User: The target is a Listeria type II toxin-antitoxin system MqsA family antitoxin, possibly one domain of it: MSIEETDIFDLMDVPVEDITVEQKKEPKYEVPAVREYDGKDFLRVRQSYQLSQSKFAALLGVKRNTLSGYENEAKPPSTIAKRMLGIIEEHPDFIRTFYIQKLED
The starting binder is this nanobody: QVQLVESGGGLVQAGGSLRLSCTASGRTSSIIEMAWFRQAPGKEREFLATVLWSNGRTYYMDSVKGRFTISRDKGKNTVYLQMDSLKPEDTAVYYCTADTADSIFYDYWGQGTQVTVSS

In silico complex, binder last:
Amino acid sequence: MSIEETDIFDLMDVPVEDITVEQKKEPKYEVPAVREYDGKDFLRVRQSYQLSQSKFAALLGVKRNTLSGYENEAKPPSTIAKRMLGIIEEHPDFIRTFYIQKLED
Amino acid sequence: QVQLVESGGGLVQAGGSLRLSCTASGRTSSIIEMAWFRQAPGKEREFLATVLWSNGRTYYMDSVKGRFTISRDKGKNTVYLQMDSLKPEDTAVYYCTADTADSIFYDYWGQGTQVTVSS
């Protein structure tokens, strides 16, 4: 392994065997693309949680008026909101048990 | 605890109107939003409209927008659903529910009031 001139500070001494030959490999890991969600999907997922718009907007990290705009299709959902919806939809037990926190008192 | 009691249901001809009421009692100071749902026989409960308790802002499903109006009277702890231009497909049991600071989910429901729209 050489610390080449194009090196930009994130180096480890590693055998060079993979640097001279590009190989087509199945990726071991990937970040999935953001799903195609529309405003009706926000409503559907919110209703599956039995949450108000106020609480679901807080869960998504958006203002309630923004969520209302998604659900009545007045605003296209942002990519970040769609990513979060996918996480919320795929992990209901974690969201209900560990992510939504009850305040003491 | 919040207790909810719906009233105002009944039989009405298509094209007619009804006004539903839902009165909350108990720990009503914790109410954040109130909402109306309905359930027709053999179907899942369907969200219709919601109103934010603090400022009265509303949201409606497209199926009822323009025909139904949700409103609230904080002094009476009451939410209303004015239903105009009723259709046979609006026949259902109508439920009110409340979102509160004391729970995360819709945990407080009334027993429902029947609305029947004849053609």
How does it sit?

Model: Structures and outcomes here come from a prediction model and may not reflect real binding. Numbering is sequential along each chain.

The binder's CDR3 follows the target's Q50–S52 loop, with D99 pairing with target K55. In CDR1, E33 hydrogen-bonds to target S54. In CDR2, Y59 lies against target Q53, S68, E71 and N72, while framework F47 and M61 cover target L43.

User: With this as the reference, what do T50N and Y59F do to affinity?

Model: They raise predicted affinity, and this becomes the reference. In CDR2, T50 only grazed the target, whereas N50's amide hydrogen-bonds to target Q53. F59 loses the bond to target E71's backbone and the S68 contact but keeps its other packing. The new bond may help, though neither change is tested alone.

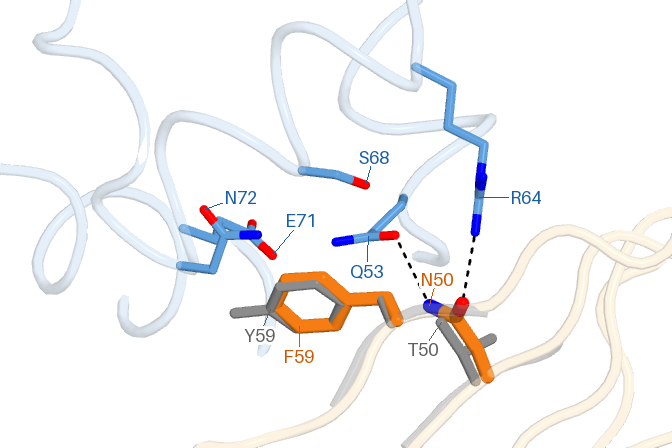
T50N and Y59F near target Q53, E71 and N72, with old side chains gray, new ones orange and target residues blue. Here and below, any dashes link polar atoms that lie close in one sampled model; the text goes by what most predictions agree on, which may be fewer bonds.

User: Up, down or flat: how do R57Y and F59L affect binding?

Model: Down, in the prediction. Binder R57 only brushed target R64 and N65, while F59 packed on target Q53, E71 and N72. Leucine may cover that patch less well, but no reliable pose emerges to show it.

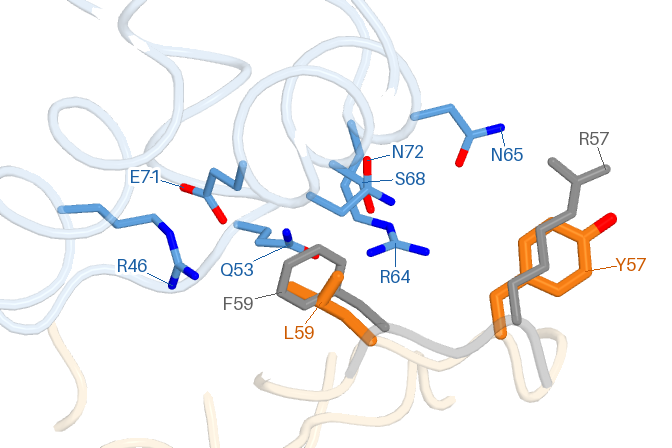
R57Y and F59L near target Q53, R64, E71 and N72.

User: Characterise the effect of F59Y with Y106F.

Model: Unfavourable: predicted binding suffers. CDR3's F106 keeps the tyrosine's contacts with target Q50–S52. Y59 loses the packing on target E71, and binder F105 leaves target I100. The restored hydroxyl may fit poorly, though Y106F could contribute.

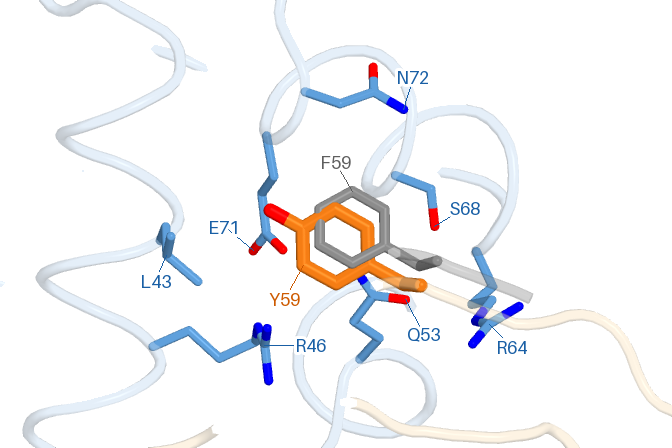
F59Y near target Q53, E71 and N72.

User: Does a variant with T58S and D99T retain, exceed or fall short of the reference's binding?

Model: It is predicted to fall far short, with no dependable pose. Binder T58 had no steady contact, but D99 hydrogen-bonded to target S52 and formed a salt bridge with K55. Losing that charge is the likelier cause.

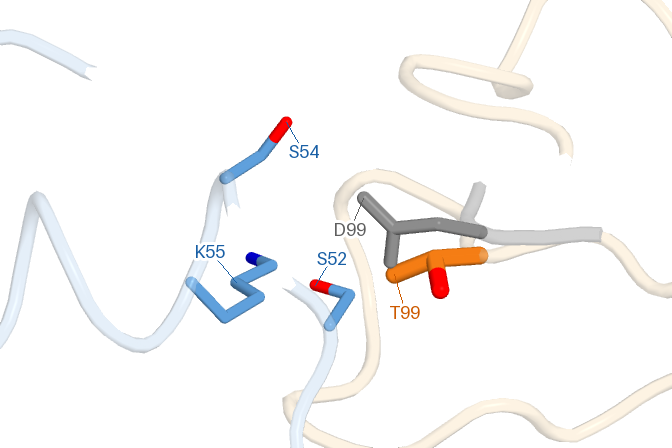
D99T near target S52, S54 and K55.

User: Do R57G and Y106W weaken the interaction?

Model: No, the modelled interaction tightens, and both carry forward. W106 keeps the backbone bond to target Q50 and the packing on Q50–S52, and binder E33 gains contact with target Q53. The larger ring may cover the loop better, or removing binder R57 may ease repulsion from target R64.

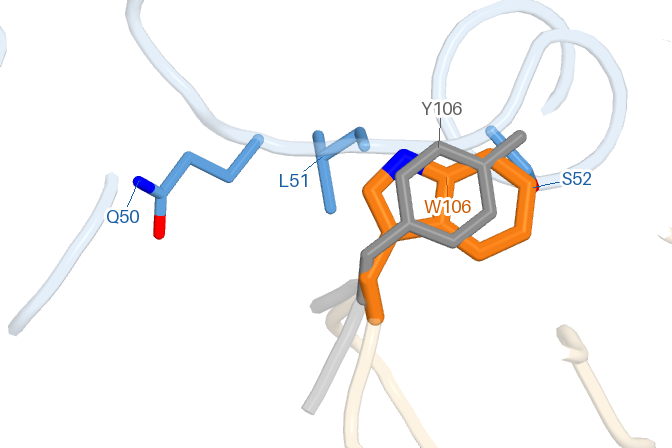
Y106W near target Q50, L51 and S52.

User: So if I introduce L52Y and W106Y, does binding go down?

Model: Yes, predicted binding drops sharply. CDR2's Y52 packs on target R64, which leucine only skimmed, but Y106 loses the Q50 backbone bond and L51 contact, and binder E33 loses target Q53. Y106 held its loop contacts in earlier designs, so the bulky Y52 may be disturbing the fit.

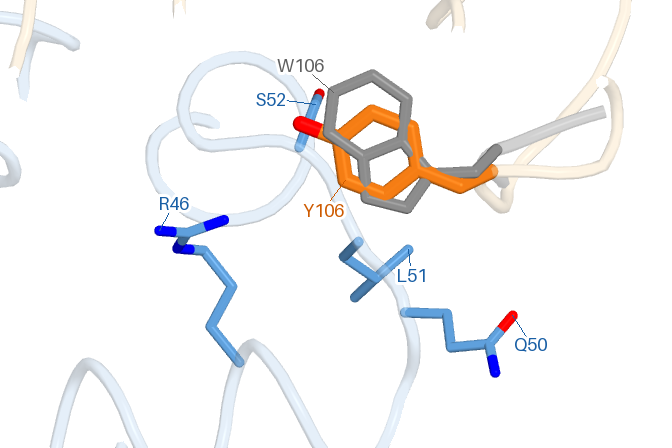
W106Y near target Q50, L51 and S52.

User: What do D99S and W106H do to affinity?

Model: They greatly reduce predicted affinity, and the pose shifts. Binder S99 still bonds to target S52 but cannot form the K55 salt bridge. H106 gives up the target's Q50–S52 loop and only grazes K55. Either loss could matter, and new contacts elsewhere do not appear to compensate.

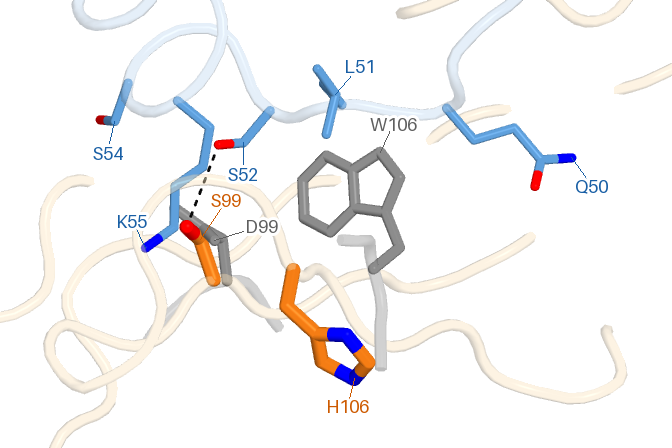
D99S and W106H near target Q50, L51, S52 and K55.

User: Up, down or flat for N50R with F105V?

Model: Far down, by prediction, and the pose is uncertain. Binder N50 bonded to target Q53, and F105 packed on target L51 and I100. Arginine may be too long and too positive near target R64, while valine offers much less hydrophobic surface.

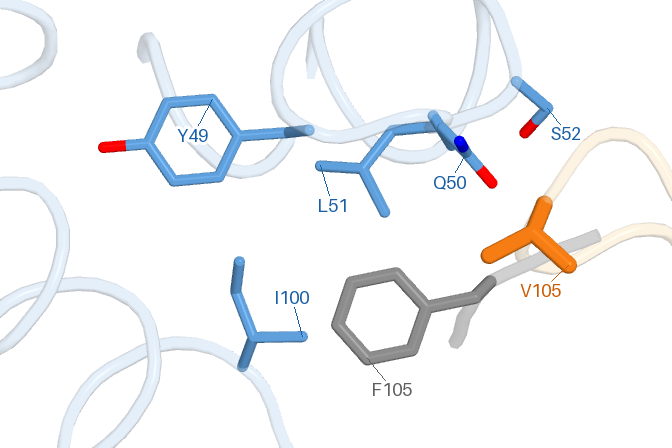
F105V near target Y49, L51 and I100.

User: How would you characterise F59R with W106H?

Model: Very unfavourable: computed binding suffers badly, with no convincing pose. Binder F59 packed on target L43, Q53, E71 and N72, and W106 on Q50–S52. Both patches plausibly prefer large nonpolar rings to these polar replacements.

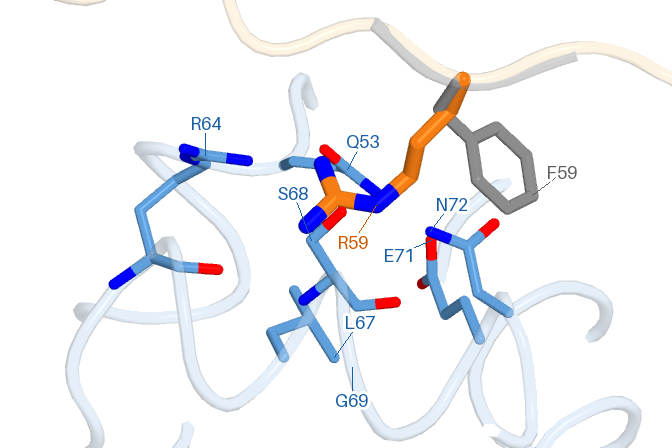
F59R, laid onto the earlier design's pose, near target Q53, R64, E71 and N72.

User: Does E33L with I104Y retain, exceed or fall short of the reference?

Model: Predicted binding falls far short, and the binder cannot be placed reliably. Its E33 bonded to the backbone of target Q53 and S54 and to S54's hydroxyl, which leucine's side chain cannot do. Tyrosine may also crowd the spot where CDR3's I104 met target I100.

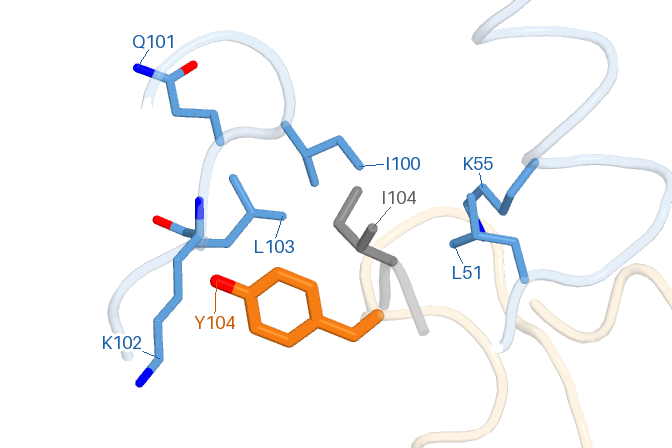
I104Y, laid onto the earlier design's pose, near target L51, K55 and I100.

User: Do F59Y and I104L weaken the interaction?

Model: Yes, they are expected to weaken it. Y59 gains a bond to target E71's backbone but loses L43. L104 adds target L51 to its I100 contact, while binder F105 loses I100. Both returns to Y59 fare worse, suggesting phenylalanine fits better, though each comes with another change.

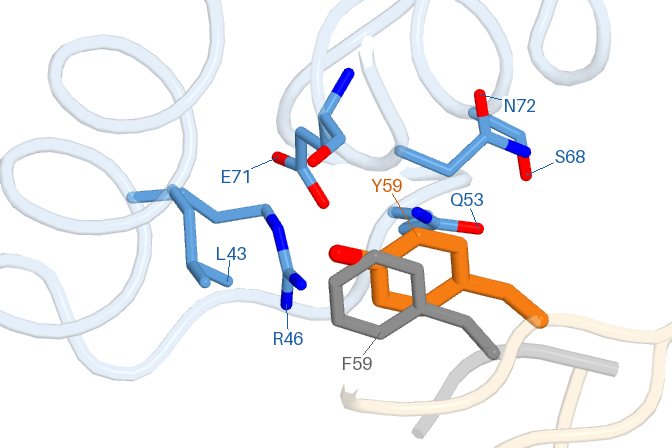
F59Y near target L43, Q53, E71 and N72.

User: If I introduce F59I and D99E, does binding go down?

Model: Yes, it drops steeply in the model, leaving no trustworthy pose. Isoleucine lacks the flat ring that lay against target Q53, E71 and N72. Glutamate keeps the charge, but may be too long to engage target S52 and K55 together as binder D99 did.

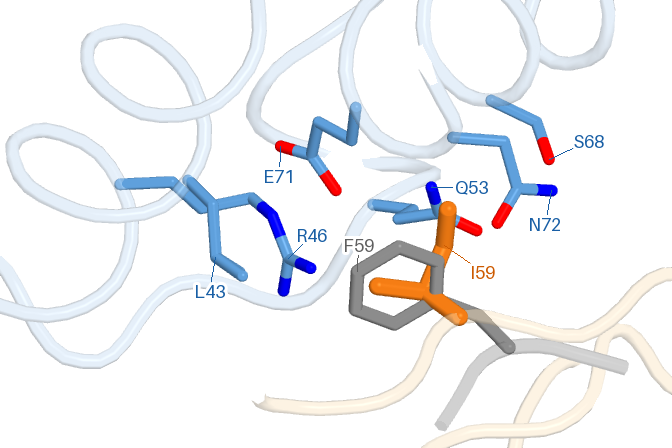
F59I near target L43, Q53, E71 and N72.

User: What do L52E and N55Q do to affinity?

Model: They raise predicted affinity, giving a new reference. Binder E52 packs on target R64, which leucine only skimmed, and Q55 drops asparagine's faint R64 contact. Binder N50 now also packs on target Q53, though F105 loses I100. Since Y52 also touched R64 in a poorer variant, complementary charge may be what helps, although no salt bridge appears.

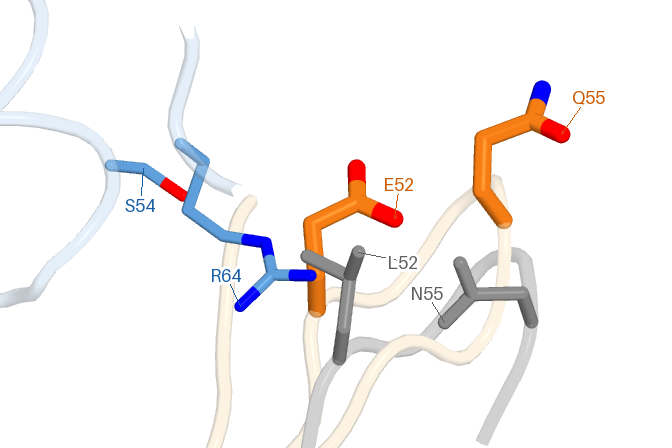
L52E and N55Q near target S54 and R64.

User: Up, down or flat for N50L with I104S?

Model: A long way down, as modelled, with no settled pose. Leucine cannot make binder N50's hydrogen bond to target Q53, and serine offers little of I104's hydrophobic surface to target I100. Either could be responsible.

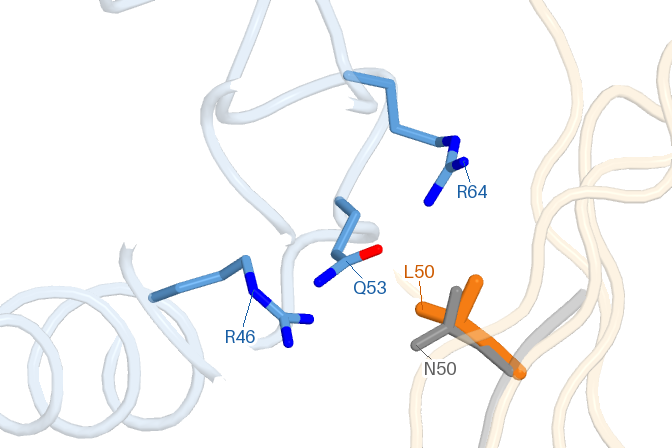
N50L, laid onto the earlier design's pose, near target R46, Q53 and R64.

User: Characterise the effect of I32V with G57L.

Model: Unfavourable for predicted binding. CDR1's V32 stays marginal, brushing target S54 but no longer K55. L57's backbone bonds to target R64, which glycine only grazed, and binder E33 gains a salt bridge to R64. However, binder N50 loses its packing on target Q53, and I104 trades target I100 for Y99. The contacts do not clearly explain the decline.

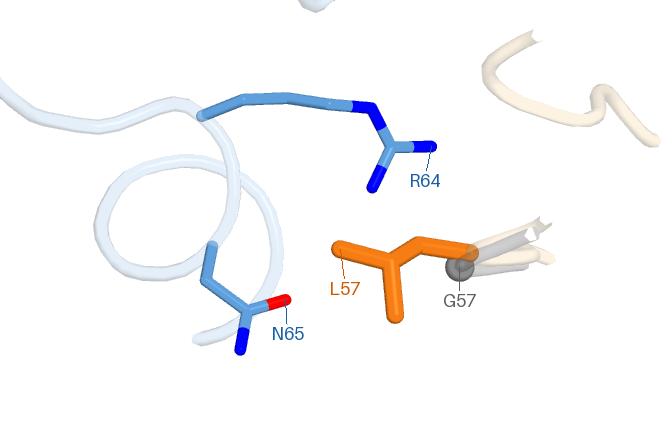
G57L near target R64 and N65.

User: Does E33D with G57P retain, exceed or fall short of the reference?

Model: It is expected to fall well short, without a credible pose. Aspartate may be too short for binder E33's bonds to target Q53 and S54, and proline may distort CDR2 where glycine allowed flexibility.

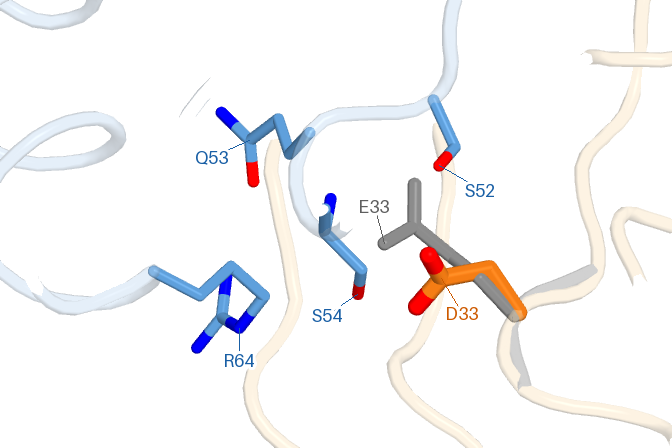
E33D, laid onto the earlier design's pose, near target S52, Q53, S54 and R64.

User: Which design is best overall, and what does this target want?

Model: The best carries T50N, L52E, N55Q, R57G, Y59F and Y106W. Its interface is confidently modelled, and its predicted binding is far better than the start's.
Its sequence is: QVQLVESGGGLVQAGGSLRLSCTASGRTSSIIEMAWFRQAPGKEREFLANVEWSQGGTFYMDSVKGRFTISRDKGKNTVYLQMDSLKPEDTAVYYCTADTADSIFWDYWGQGTQVTVSS

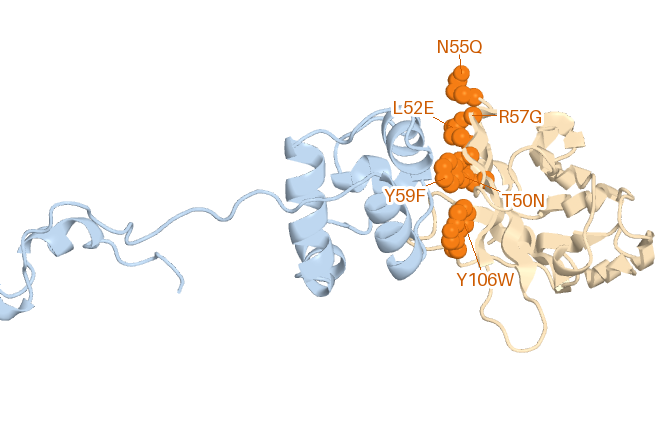
The final complex, target pale blue and binder pale orange, with side chains that differ from the start as orange spheres.

The predictions favor polar partners for the target's S52–K55 stretch: binder E33 for Q53 and S54, N50 for Q53, and D99 for S52 and K55. Near target R64, they favor acidic E52 with small G57 on the binder.

Around these, they favor large nonpolar side chains: binder F59 against target L43, Q53, E71 and N72, F105 and W106 along the target's Y49–S52 stretch, and I104 against target I100.

They discourage changing the length or charge of binder E33 and D99, replacing N50, or putting nonaromatic residues at binder 59 and 105 or histidine at 106. Because every trial pairs two changes, these preferences remain inferences.